The target is an Activator of Hsp90 ATPase homologue 1/2-like C-terminal domain-containing protein.

Target sequence: MENTQNPPAEIDTDAFVVRRTIRIAAPREKVWRTVTEPELVSQWFGRITLEGTGAGAVGTIGWPGERRVPIRVETFVPTTEVSYRWCNEEGPLSETVDDERATVFTFTLEDAPGGTQLTVVETGFGGTSDPQQMMADHRGGWDAELDKLVALLERGA

Starting nanobody, numbered sequentially along the chain: QVQLVESGGGLVQAGGSLRLSCAVSGRSVDGLKMGWFRQAPGKEREFVATIKGSGGTTLYADSVKGRFTISRDTAKNMVFLQMNSLKIEDTALYYCAVEASLFSRGWYGLEQFGYWGQGTQVTVSS

Every structure and binding verdict here was computed rather than measured.

The first candidate made the swap F113R in the binder's CDR3, where the phenylalanine only grazed target G65 and E66. The result was likely a poorer binder than the starting design. No reliable pose emerged, so the cause was unclear, although the ring may have supported the loop itself.

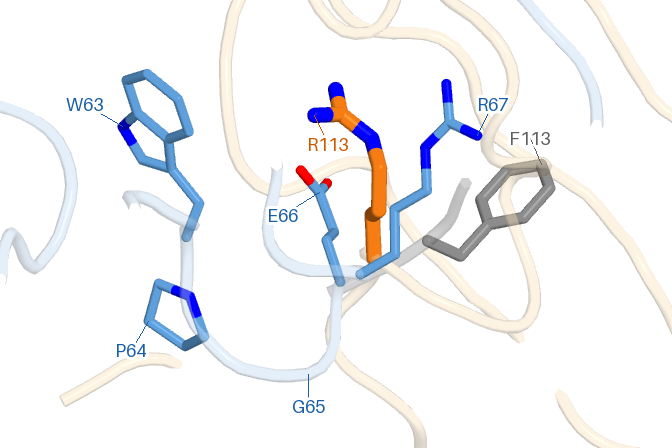
F113R overlaid on the earlier pose near target G65 and E66, with the old side chain gray, the new one orange and target residues blue. Only one of the repeated predictions is pictured each time, with dashes for its possible hydrogen bonds; the discussion ignores those that don't recur across predictions.

The next candidate paired F103H with F113Y. Binder F113 sat at the interface's edge, whereas F103 nestled among target F45, W63, W86, H138, G141, W142 and E145. The pair was predicted to underperform the current lead, and gave no dependable pose. A polar histidine plausibly suited that aromatic pocket poorly, but neither swap was isolated.

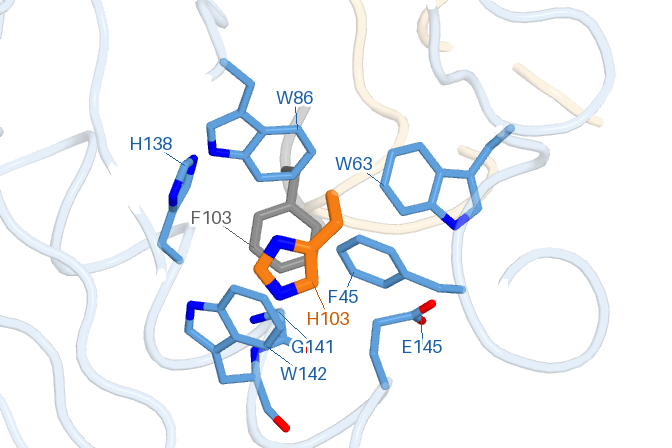
F103H overlaid on the earlier pose among target F45, W63, W86 and W142.

S104L and G114L together replaced two small CDR3 residues that hydrogen-bonded to target E66, the glycine through its backbone. Adding them was expected to weaken binding. The complex could not be modelled with confidence; either leucine may have crowded the loop.

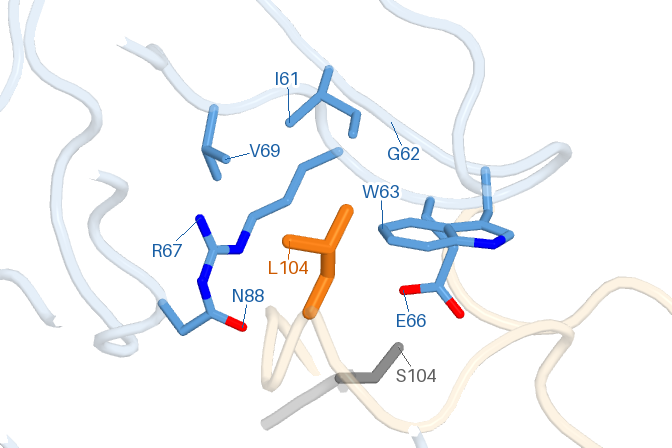
S104L near target W63, E66, R67 and N88.

L102A shortened a CDR3 leucine that lay against G140 and G141 on a target helix. This was likely a far better binder, and it became the current lead. The alanine only brushed those glycines and target D137, A144 and E145. Glycines leave a helix's backbone exposed, and a smaller side chain probably let the loop settle closer.

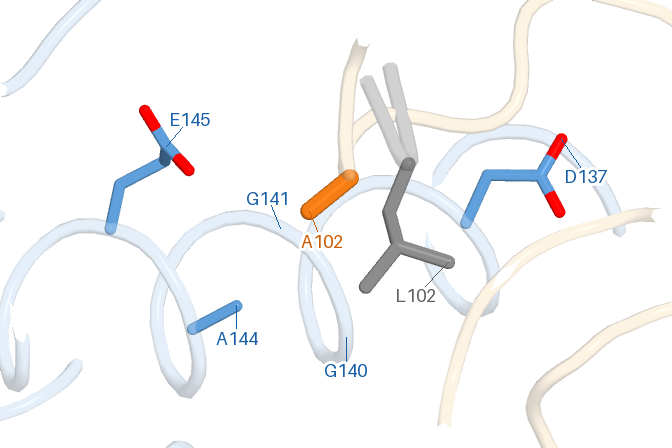
L102A beside target D137, G140, G141 and A144.

S101W came with G106S. Binder S101 had rested on target W63 and made a backbone hydrogen bond to E66, while G106 skimmed target E90 and D137. The candidate was predicted to roughly match the current lead, and was not kept. In a shifted pose, the tryptophan lay against target Q43 through G46 and W63, and S106 bonded to E66 through its backbone. Binder D30 gained a salt bridge to target R139, but binder A100 lost its hold on target P64 and E66. Gains and losses apparently cancelled.

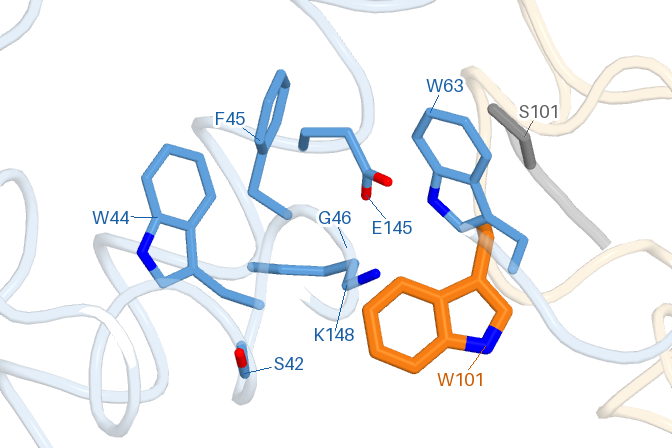
S101W near target W44, F45, G46 and W63.

F103Y added a hydroxyl to the binder ring seated among target F45, W63, W86 and W142. The swap was expected to make binding much weaker. No trustworthy pose was found, but the pocket may have lacked both room and a hydrogen-bond partner for that oxygen.

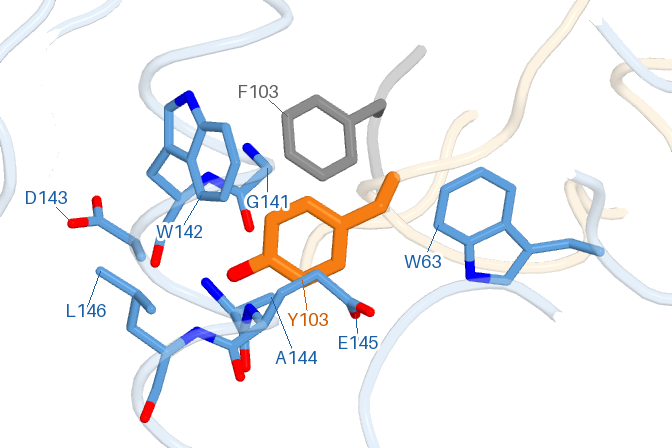
F103Y overlaid on the earlier pose near target W63, G141, W142 and E145.

A100I enlarged a CDR3 alanine that touched target P64 and E66, with its backbone bonded to the latter. It was likely a poorer binder than the current lead. The pose moved, leaving the isoleucine in faint contact with target E145 and K148 and breaking the backbone bonds from binder S101 to target E66 and binder E111 to target R67. The branched side chain probably could not fit against that target loop.

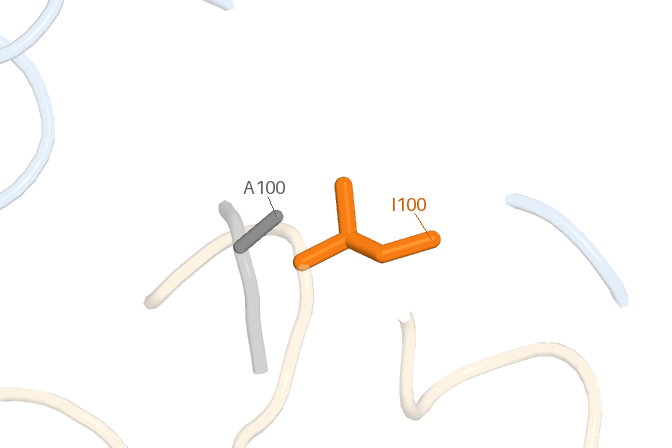
A100I with the old binder overlaid on the new pose, and no target residue close enough to draw.

F103L put an aliphatic side chain in place of the binder ring in the aromatic pocket. It was predicted to fall far short of the current lead. Leucine kept most pocket contacts and added backbone bonds to target N88 and H138, but no longer reached W63, and binder S101 lost its backbone bond to target E66. Taken with the histidine and tyrosine results, this suggested that the pocket needed both phenylalanine's shape and its nonpolar character.

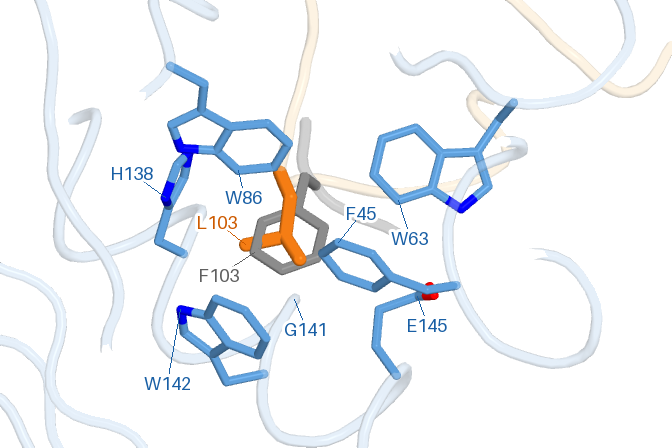
F103L among target F45, W63, W86 and W142.

E99D trimmed one methylene from a CDR3 glutamate that hardly met target E66. This was expected to weaken binding greatly. No credible pose resulted, and so slight a contact did not explain the loss; the glutamate's reach may have mattered within the binder.

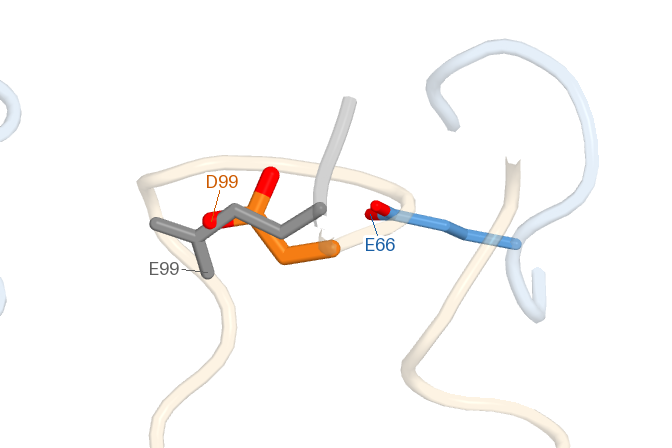
E99D overlaid on the earlier pose near target E66.

Q112K put a positive charge where a CDR3 glutamine had lightly touched target E66 and E90. It was likely a much poorer binder than the current lead. The lysine only grazed E66 and formed no salt bridge, while binder A100 and S104 slipped off target P64 and D137, respectively. Repulsion from nearby target R67 was possible, but the contacts did not settle the cause.

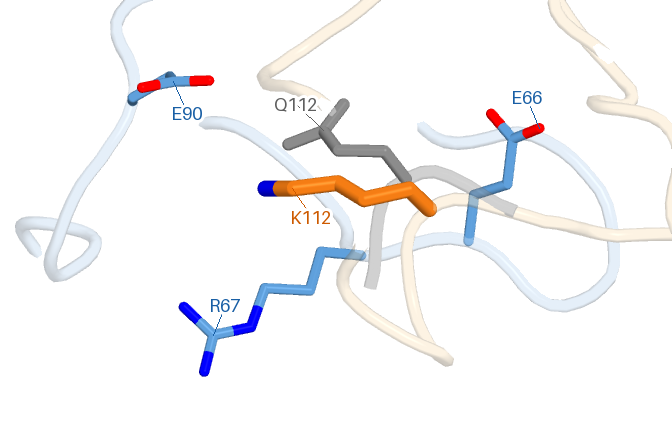
Q112K near target E66, R67 and E90.

S104G removed a binder side chain that, in the current lead, leaned on target D137. This candidate was predicted to outperform the lead and replaced it. The glycine kept only a faint contact with D137, and binder S101 gained a hydrogen bond to target E66. Less bulk or greater backbone freedom probably helped the loop seat.

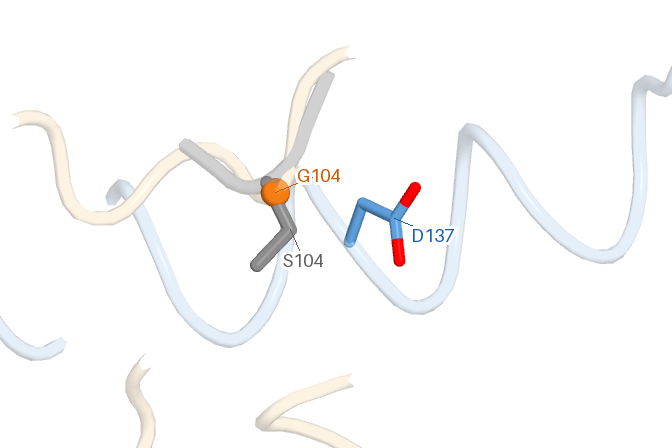
S104G beside target D137.

E99R and E111P changed two CDR3 glutamates. The first grazed target E66; the second lay against target R67 and paired with it backbone to backbone. Adding both was expected to make binding far weaker. R99 formed a salt bridge with E66, but P111 had no stable target contact, and binder K52 lost its salt bridge to target D137. Proline lacks a backbone amide hydrogen, which could explain the broken pairing, though either swap might have caused the decline.

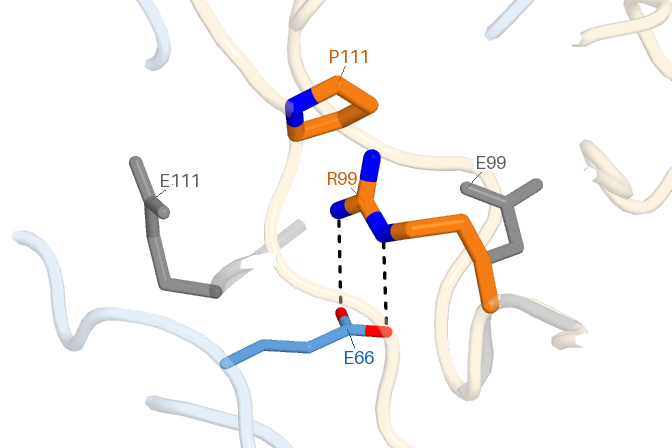
E99R and E111P near target E66, with the old binder overlaid on the new pose.

R105G removed a CDR3 arginine that lay across target W63 and N88, formed a salt bridge with E66 and hydrogen-bonded to the R67 backbone. It was likely a poorer binder than the current lead. The glycine merely brushed target N88 and M134, and binder A102 lost its backbone bond to target G141. Arginine's long stem and charged tip both seemed useful here.

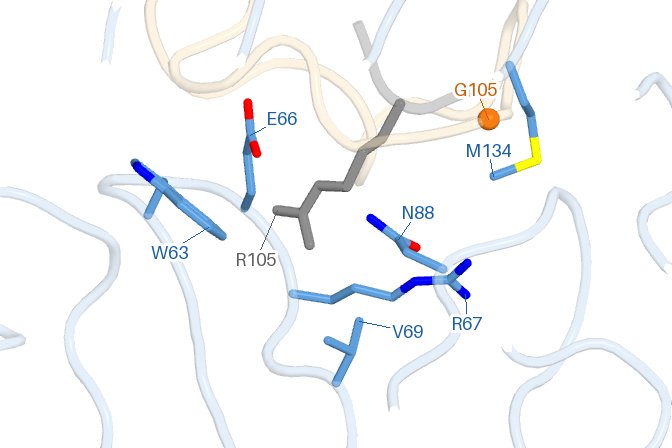
R105G near target W63, E66, R67 and N88.

S101G was combined with Q112N. Binder S101 touched target W63 and bonded to E66 through both backbone and side chain, while Q112 skimmed target E66, R67 and E90. The pair was predicted to outperform the current lead and was carried forward. G101 kept the backbone bond to E66, N112 hydrogen-bonded to E90, and binder R105 reached target V69. A more flexible backbone or a better-placed amide could have helped; their contributions were not separated.

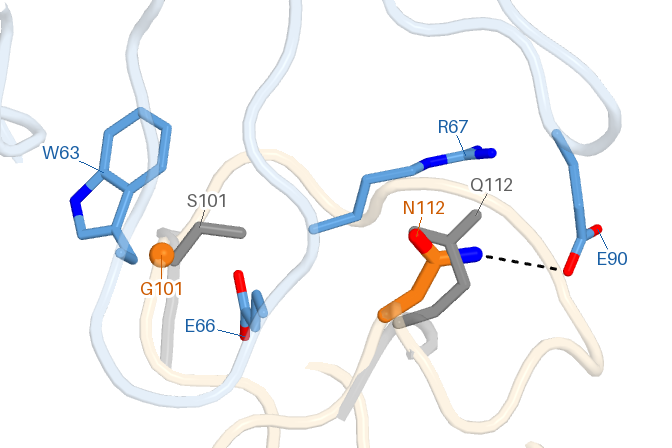
S101G and Q112N near target W63, E66, R67 and E90.

G104R put a long, charged side chain where the binder's glycine had just touched target D137. The swap was expected to weaken binding sharply. Although the arginine formed a salt bridge with target E66, three hydrogen bonds disappeared: binder T57 to target Q133, binder A102 to target G141, and binder R105 to target R67. Bulk here probably unseated its neighbours, consistent with the leucine and glycine results.

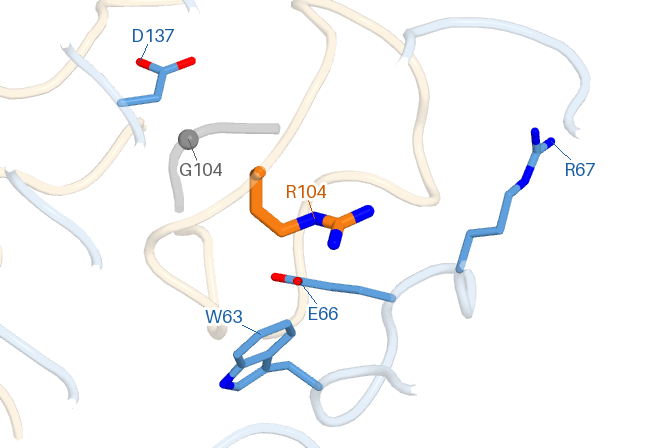
G104R near target W63, E66, R67 and D137.

G114S added a small side chain to the CDR3 glycine whose backbone bonded to target E66. It was likely a far poorer binder than the current lead, and no reliable pose was obtained. As leucine here had also appeared in a weaker candidate, the position may have required glycine's compactness or backbone angles.

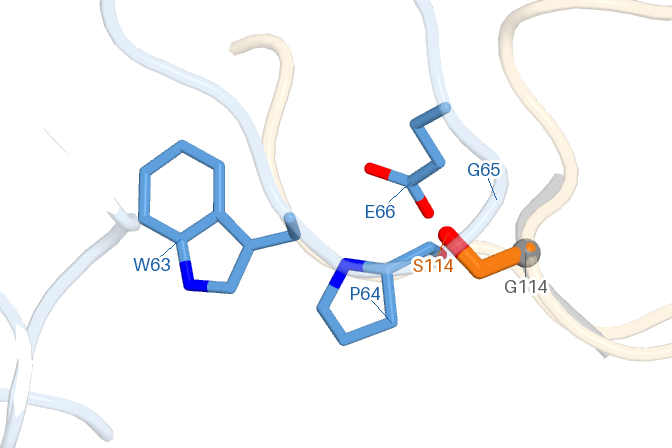
G114S overlaid on the earlier pose near target P64, G65 and E66.

The best design carried S101G, L102A, S104G and Q112N. Its interface was modelled with confidence, and it was predicted to bind far better than the start.

Final sequence: QVQLVESGGGLVQAGGSLRLSCAVSGRSVDGLKMGWFRQAPGKEREFVATIKGSGGTTLYADSVKGRFTISRDTAKNMVFLQMNSLKIEDTALYYCAVEAGAFGRGWYGLENFGYWGQGTQVTVSS

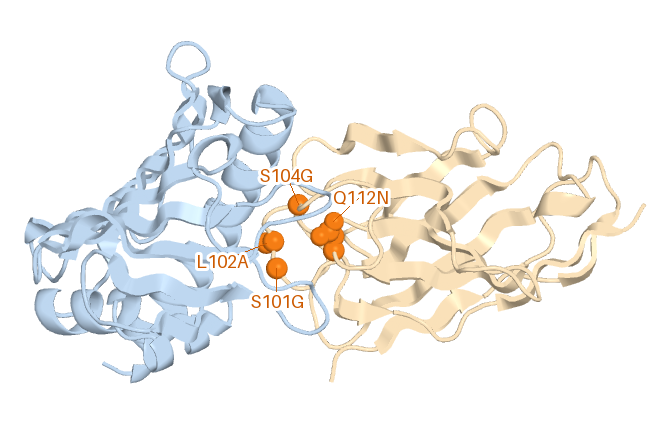
The final complex, with the target pale blue, the binder pale orange and the changed side chains as orange spheres.

The predictions favored a compact CDR3 anchored by phenylalanine at binder position 103, in the pocket lined by target F45, W63, W86 and W142. Around it they preferred small residues: alanine at 100 and 102, and glycine at 104 and 114. Glycine at 101 and asparagine at 112, which reached target E90, were supported only as a pair. Binder R105 was worth keeping for its contacts with target W63, R67 and N88, as was E99, for less obvious reasons.

Backbone hydrogen bonds carried much of the remaining modelled interface: binder 100, 101 and 114 to target E66, binder 102 to target G141, binder 107 through 109 to target E90, and binder 111 to target R67. In CDR2, K52, S54 and T57 held target D137, A136 and Q133, respectively, though none was varied.

The predictions argued against replacing binder F103, adding bulk at 100, 102, 104 or 114, and, less certainly, placing proline at 111. They also disfavored extra positive charges near target E66: every such candidate fared worse, even when a salt bridge formed.